Side-chain requirements of a minibinder against a bacterial ferritin-like protein

The binder covers a largely nonpolar surface on a bacterial ferritin-like domain-containing protein, formed by two helical stretches and neighboring loops and interrupted by charged side chains. All structures and binding outcomes described here come from computational prediction, not measurement.

Target sequence: MPIQLEFSESMKRELQKIYSVEFTLADGLKMLSAMSQNPELKAALETHQRETEVHLERIRQICAKHGWSPIGMPSPAIRAMALEAMLTLAGPDPSPVVDAHIIAAAQKSEHFEMACYGFARQLAMLVGDEESAALLQQTLDEEKKTDELLTQIAESGINEAAASQADPQYALSHGTNARMF

Starting binder, 71 residues: SDDEDDAGLTPEELEAKKRRARIRLAMMEFMIRMLMGEAVQRVYAGEVTAEASVAELKASIDKMIAIFTGN

The predicted pose of the binder on its target:
């Protein structure tokens, strides 16, 4: 197989993987938002859920351009992340500690997606598809922005409130600005 | 659990217990939808037959239920 076709097949497979990830996250973000207590966190998750629906549409558009189905092999990584998140979040009542865990779960998936979209964008460039590379860069930028926003929400005191409620001695001994991530 | 646990709850405690149950059900539904979607995708991709995929799906759901119920 010529090397351009090998990169094209890699691009197809990566997009199909990312589609399964985003499809799972579009549903999962609704769940995380419903569980969240902090209104800034809830709004950020709801906004990102709507962005994720747009990300799915961009993948469909790129796949259509190439005559590819967006449906292919699912991502086992997103299944594992979803299970881990649900096991952590299934028991406790809403609280600042639960919000800290919601942020961690969302940021883990954002970083996984940033790696995936970075590779997909590179593959699009390697096959000379600048138009698709630009769409993938747009999604990558939106994932980065969400990750930064979630960090800001965490640092604005959700993690401090969680530490103070769970262990007041921790708050006195270590200060109130400890980062969860 | 037994009736004594429910009977001793304030209205606020009972509502919190019901909310937790609703959340756990919604999580289970989410995980099942994800597993069902994967099963269909694998048949579509040609990885497994439909018959094999259904058997694997059942096993995955049983395992997940055991994990969430602590069994």
């Amino acid at each position: 197989m010529p090397i351009q076709l090998e990169f094209s097949e890699s691009m197809k497979r990566e997009l199909q993987k990312i589609y399964s990830v985003e499809f799972t996250l579009a549903d999962g973000l609704k769940m995380l938002s419903a569980m969240s207590q902090n209104p800034e966190l809830k709004a950020a998750l709801e906004t990102h859920q709507r962005e994720t629906e747009v990300h799915l549409e961009r993948i469909r558009q790129i796949c259509a351009k190439h005559g590819w189905s967006p449906i292919g092999m699912p991502s086992p990584a997103i299944r594992a992340m979803a299970l881990e998140a649900m096991l952590t979040l299934a028991g406790p009542d809403p609280s600042p500690v639960v919000d800290a865990h919601i942020i961690a779960a969302a940021q883990k998936s954002e970083h996984f997606e940033m790696a995936c979209y970075g590779f997909a964008r590179q593959l699009a460039m390697l096959v000379g598809d600048e138009e698709s590379a630009a769409l993938l860069q747009q999604t990558l930028d939106e994932e980065k922005k969400t990750d930064e926003l979630l960090t800001q929400i965490a640092e604005s005191g959700i993690n401090e409130a969680a530490a103070s409620q769970a262990d007041p001695q921790y708050a006195l001994s270590h200060g109130t600005n400890a980062r969860m991530f | 659990s037994d009736d004594e646990d429910d009977a001793g709850l304030t209205p606020e405690e009972l509502e919190a217990k019901k909310r937790r149950a609703r959340i756990r059900l919604a999580m289970m539904e989410f995980m099942i939808r994800m597993l069902m979607g994967e099963a269909v995708q694998r048949v579509y991709a040609g990885e497994v037959t439909a018959e094999a995929s259904v058997a694997e799906l059942k096993a995955s759901i049983d395992k997940m239920i055991a994990i969430f119920t602590g069994n």

The binder's second helix makes most of the contacts, and its third helix reaches the target's Met86 and Leu87. Each candidate is made from and compared with the template, the best design so far. Replaced residues always belong to the binder.

(1) Tyrosine in place of Ala16, lysine in place of Phe30 and glutamine in place of Leu35 are computed to be strongly unfavorable. No reliable complex emerges. Phe30 originally rests on the target's Thr24, Asp27, Gly28 and Ala82, a patch that may tolerate a buried charge poorly.

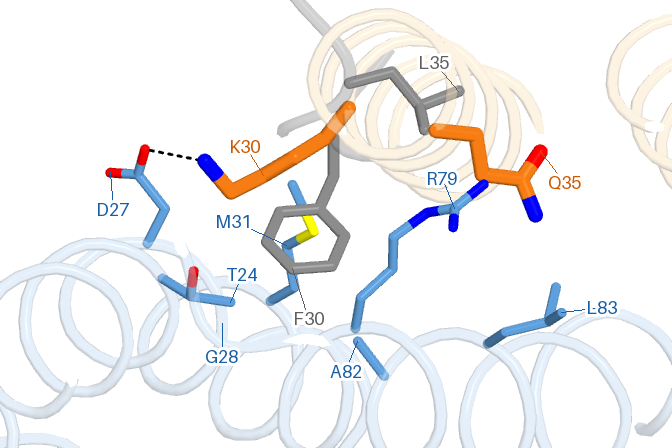
Lysine replaces Phe30 and glutamine Leu35 near target Thr24, Asp27 and Arg79, with old side chains gray, new ones orange and target residues blue. These views use one predicted model apiece and draw its polar contacts as dashes; the text counts only contacts that most of the models share.

(2) Lysine in place of Arg20, aspartate in place of Met27 and tyrosine in place of Phe30 are also computed to be strongly unfavorable, leaving the binder's placement uncertain. Met27 lies among the target's Met35, Met86, Leu89 and Ala90, where a carboxylate is probably costly.

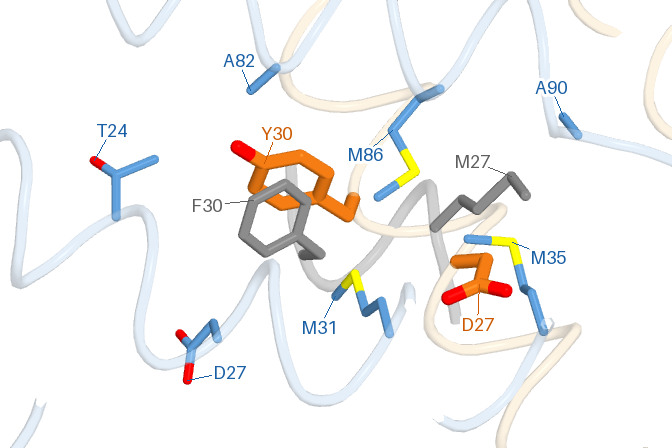
Tyrosine replaces Phe30 and aspartate Met27 near target Thr24, Met35 and Met86.

(3) With serine in place of Met34 and glutamine in place of Ile67, the computed effect is strongly unfavorable. No dependable arrangement is found. Both replacements make nonpolar contacts polar: Met34 covers the target's Thr24, Arg79 and Ala82, and Ile67 its Leu87.

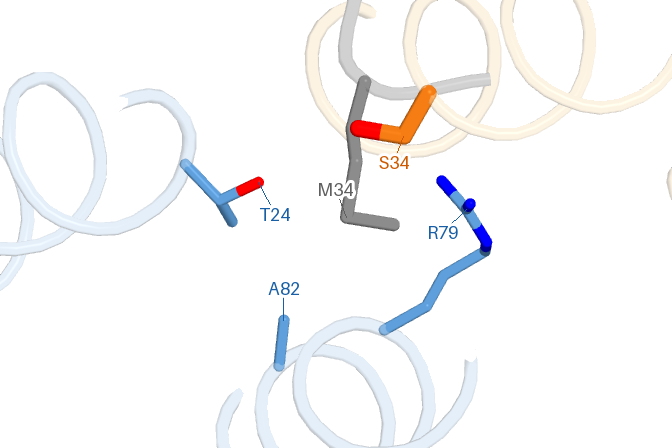
Serine replaces Met34 beside target Thr24, Arg79 and Ala82.

(4) Aspartate in place of Ala16 with leucine in place of Phe30 is computed to be strongly unfavorable. The docking is unresolved, but leucine may cover less than the ring, and aspartate may repel the target's Asp93, which Ala16 grazes.

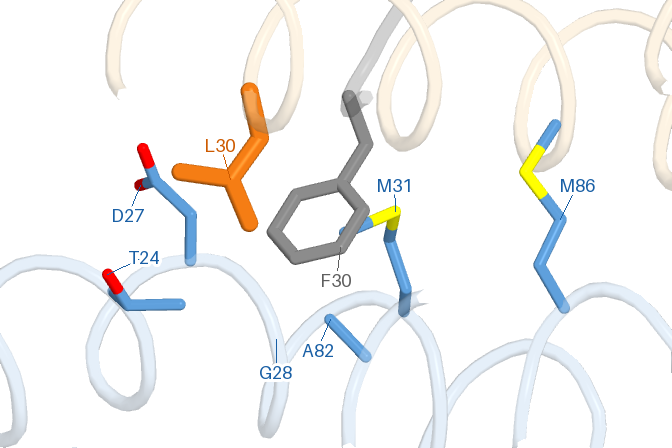
Leucine replaces Phe30 near target Thr24, Asp27, Gly28 and Ala82.

(5) Leucine in place of Ile23 and glutamine in place of Glu38 are computed to be favorable, and this candidate becomes the template. Position 23 shifts from the target's Met35 to Ala34. Position 38 trades a salt bridge with target Arg79 for a hydrogen bond to the Ser75 backbone, still touching Pro74 and Arg79. The binder's Arg24 also bonds to the target's Ala90 backbone.

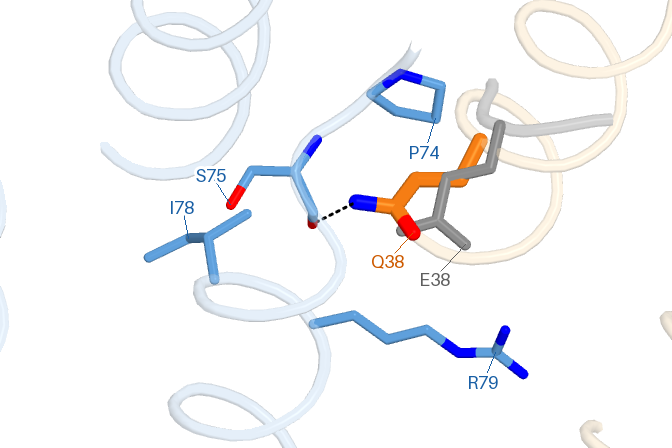
Glutamine replaces Glu38 beside target Pro74, Ser75 and Arg79.

(6) For alanine in place of Phe30 and tryptophan in place of Gln38, the result is computed to be strongly unfavorable, with no credible binding geometry. Alanine presumably leaves the patch around target Gly28 uncovered, while tryptophan may crowd the Pro74 loop.

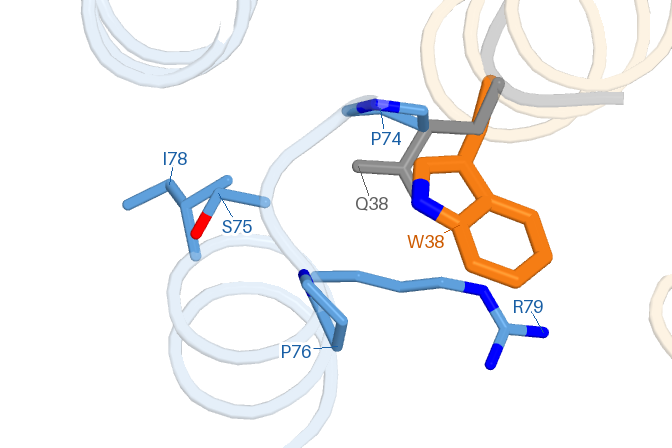
Tryptophan replaces Gln38 near target Pro74, Ser75 and Arg79.

(7) Isoleucine in place of Ala26, arginine in place of Glu29 and tyrosine in place of Met31 are computed to be favorable, and all enter the template. Ile26 keeps the target's Met31 and adds Ala34, plausibly improving nonpolar coverage. Tyr31 inherits methionine's contacts with target Ala82, Leu83 and Met86. Position 29 makes no lasting contact before or after.

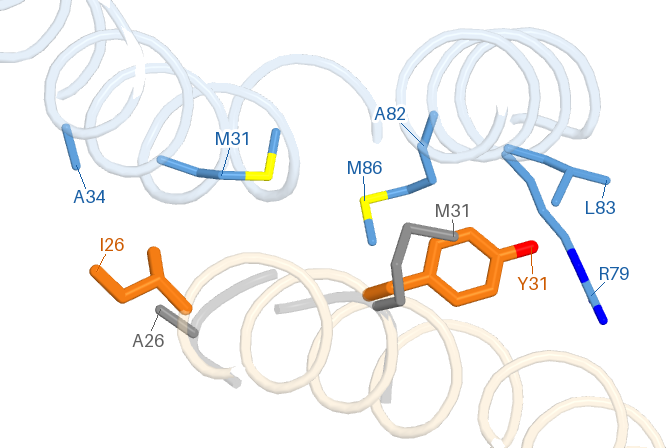
Tyrosine replaces Met31 and isoleucine Ala26 near target Met31, Ala34, Ala82 and Met86.

(8) Serine in place of Met34 with phenylalanine in place of Met64 is computed to be unfavorable. Serine only brushes the target's Thr24 and misses Arg79, whereas position 64 stays on Met86. The binder's Ser60 also loses its hydrogen bond to Arg79. Thinner packing is a likely cause.

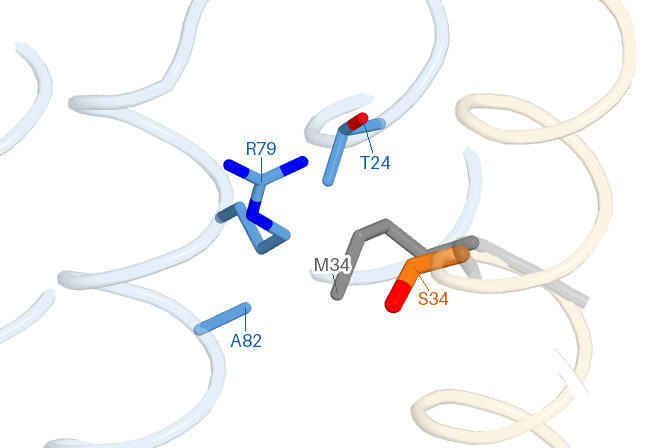
Serine replaces Met34 near target Thr24 and Arg79.

(9) Methionine in place of Leu35, phenylalanine in place of Gln38 and glycine in place of Ala45 are computed to be strongly unfavorable. Position 35 still meets the target's Arg79, but phenylalanine cannot hydrogen-bond to the Ser75 backbone. Glycine gives up target Met73 and may weaken the helix.

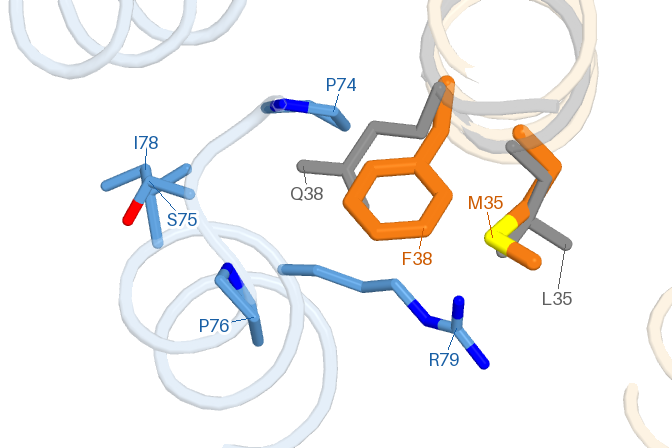
Phenylalanine replaces Gln38 and methionine Leu35 near target Pro74, Ser75 and Arg79.

(10) The computed effect of isoleucine in place of Leu23 and histidine in place of Phe30 is strongly unfavorable. Position 23 keeps its partners. Histidine hydrogen-bonds to the target's Asp27 but abandons Thr24, Gly28 and Ala82, suggesting that the bond cannot repay the lost packing.

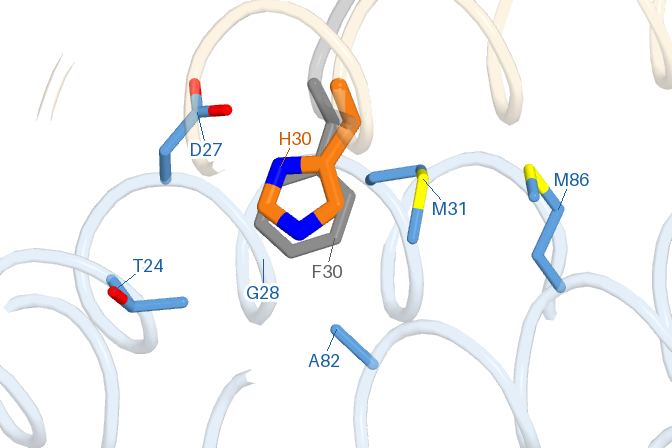
Histidine replaces Phe30 near target Thr24, Asp27, Gly28 and Ala82.

(11) Isoleucine in place of Tyr31, glutamate in place of Gln38 and aspartate in place of Gln41 are computed to be strongly unfavorable. No trustworthy complex remains to explain this. The combination removes the ring lying on target Met86 and puts negative charge at positions facing Pro74.

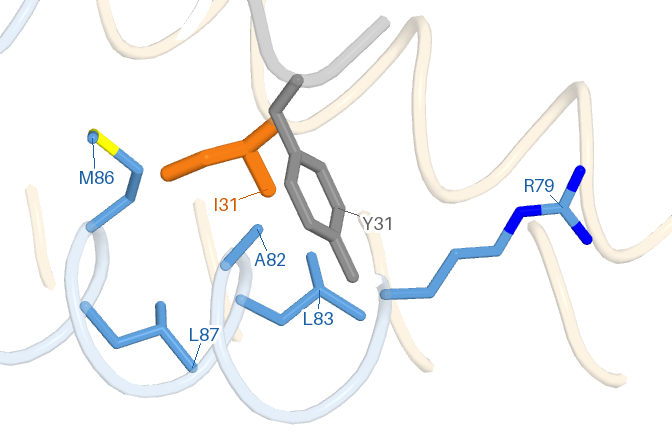
Isoleucine replaces Tyr31 near target Ala82, Leu83 and Met86.

(12) Leucine in place of Ile26 with glutamine in place of Met27 is computed to be about neutral, so the template stands. Leucine loses the target's Ala34; glutamine keeps its Met31 and Met35 but releases Met86, Leu89 and Ala90. Perhaps in compensation, the binder's Tyr31 gains hydrogen bonds to the target backbone at Ala82 and Met86.

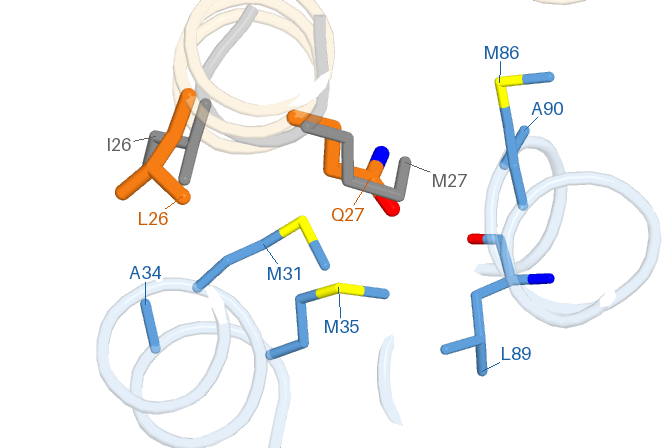
Glutamine replaces Met27 and leucine Ile26 near target Met31, Ala34, Met35 and Met86.

(13) Phenylalanine in place of Tyr31 and valine in place of Gln38 are computed to be strongly unfavorable. Both retain their packing partners, but the hydrogen bond to target Ser75 disappears, as do those from the binder's Arg24 and Ser60. These polar losses may account for the decline.

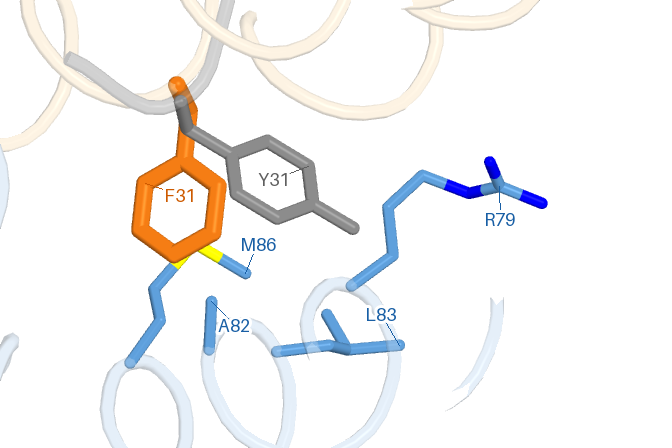
Phenylalanine replaces Tyr31 beside target Ala82, Leu83 and Met86.

(14) With tryptophan in place of Phe30 and tryptophan in place of Arg42, the outcome is computed to be strongly unfavorable. The contacts explain this poorly. Trp30 keeps phenylalanine's partners and bonds to the target's Thr24 backbone, while Trp42 adds target Met73 and removes a positive charge near Arg79. The binder's Leu23 and Tyr44 do lose target Pro94 and Ile71, respectively.

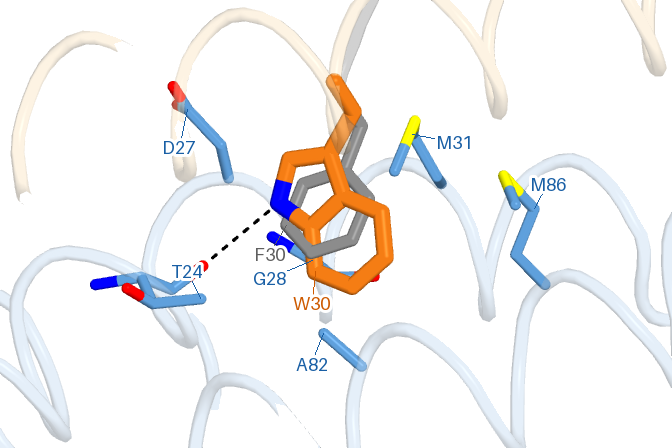
Tryptophan replaces Phe30 near target Thr24, Asp27, Gly28 and Ala82.

(15) Valine in place of Tyr31 with isoleucine in place of Gln38 is computed to be strongly unfavorable. Valine reaches the target's Met86 but no longer Ala82 or Leu83, and isoleucine forfeits the Ser75 bond. Both are also beta-branched, which generally suits helices less well.

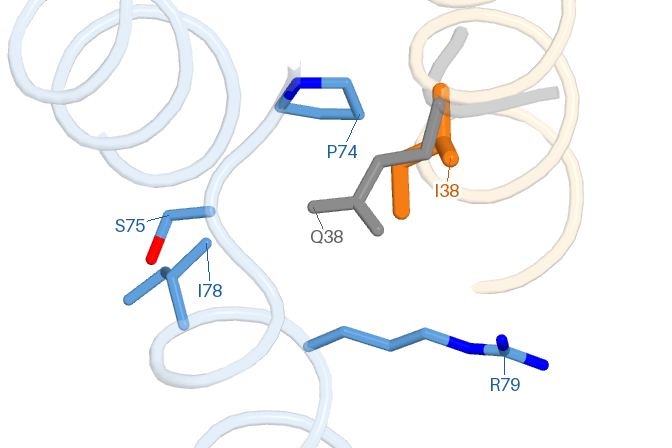
Isoleucine replaces Gln38 beside target Pro74, Ser75 and Arg79.

(16) Glutamine in place of Met27 and phenylalanine in place of Leu35 are computed to be favorable and are carried forward. Gln27 withdraws from target Met86, and the binder's Tyr31 forms the backbone bonds seen in candidate 12. This time Phe35 retains the target's Arg79 and covers Leu83, which Tyr31 vacates. That coverage, or keeping Ile26, may explain the difference.

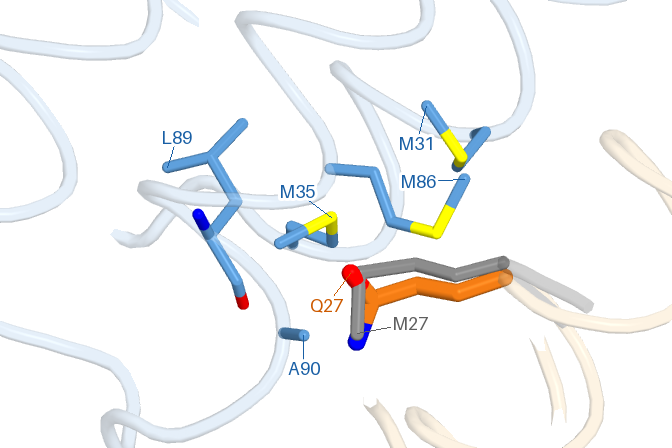
Glutamine replaces Met27 near target Met31, Met35 and Met86.

(17) Phenylalanine in place of Arg33 and histidine in place of Met36 are computed to be unfavorable. Position 36 stays clear of the target. Position 33 exchanges its salt bridge with target Asp27 for packing against Phe23, apparently a poor trade.

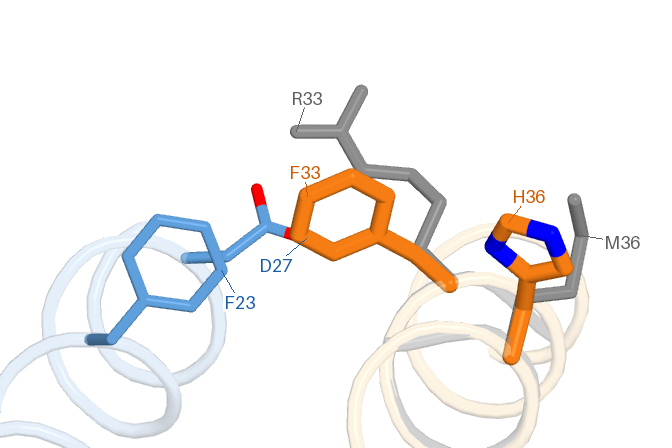
Phenylalanine replaces Arg33 and histidine Met36, with target Phe23 and Asp27 drawn.

Candidate 16 is the best design overall, with a confidently modelled interface, and is computed to be far more favorable than the start. It carries Leu23, Ile26, Gln27, Arg29, Tyr31, Phe35 and Gln38.

Final sequence: SDDEDDAGLTPEELEAKKRRARLRLIQMRFYIRMFMGQAVQRVYAGEVTAEASVAELKASIDKMIAIFTGN

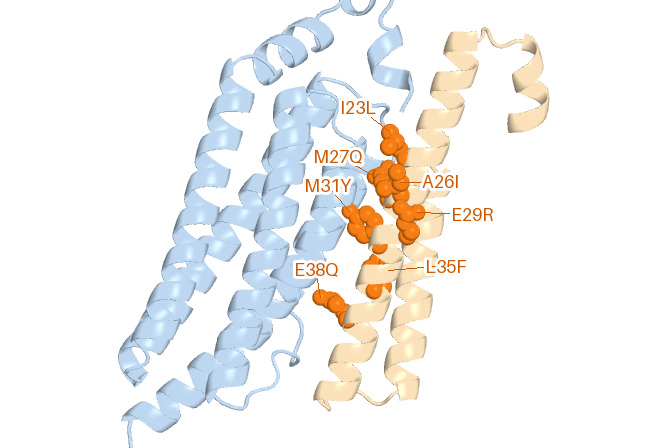
The final complex shows the target in pale blue, the binder in pale orange and side chains differing from the start as orange spheres.

Because replacements always come in groups, individual preferences remain inferences. The predictions favor a central cluster of large binder side chains: Phe30 over the target's Thr24 and Gly28, Met34 on Thr24 and Arg79, and Phe35 on Arg79 and Leu83. The binder's Tyr31 both packs and bonds to the target backbone at Ala82 and Met86, seemingly given room by Gln27. Nonpolar side chains at binder positions 23 and 26 cover target Ala34, and those at 64, 67 and 68 cover Met86.

Around this core, the predictions favor the binder's Gln38 bonding to target Ser75 and Arg79, and its Arg20 and Arg33 pairing with Asp93 and Asp27, respectively. They argue against replacing Phe30, even with another aromatic residue, against shrinking positions 31 or 34, against nonpolar residues at 38, and against a negative charge at 27.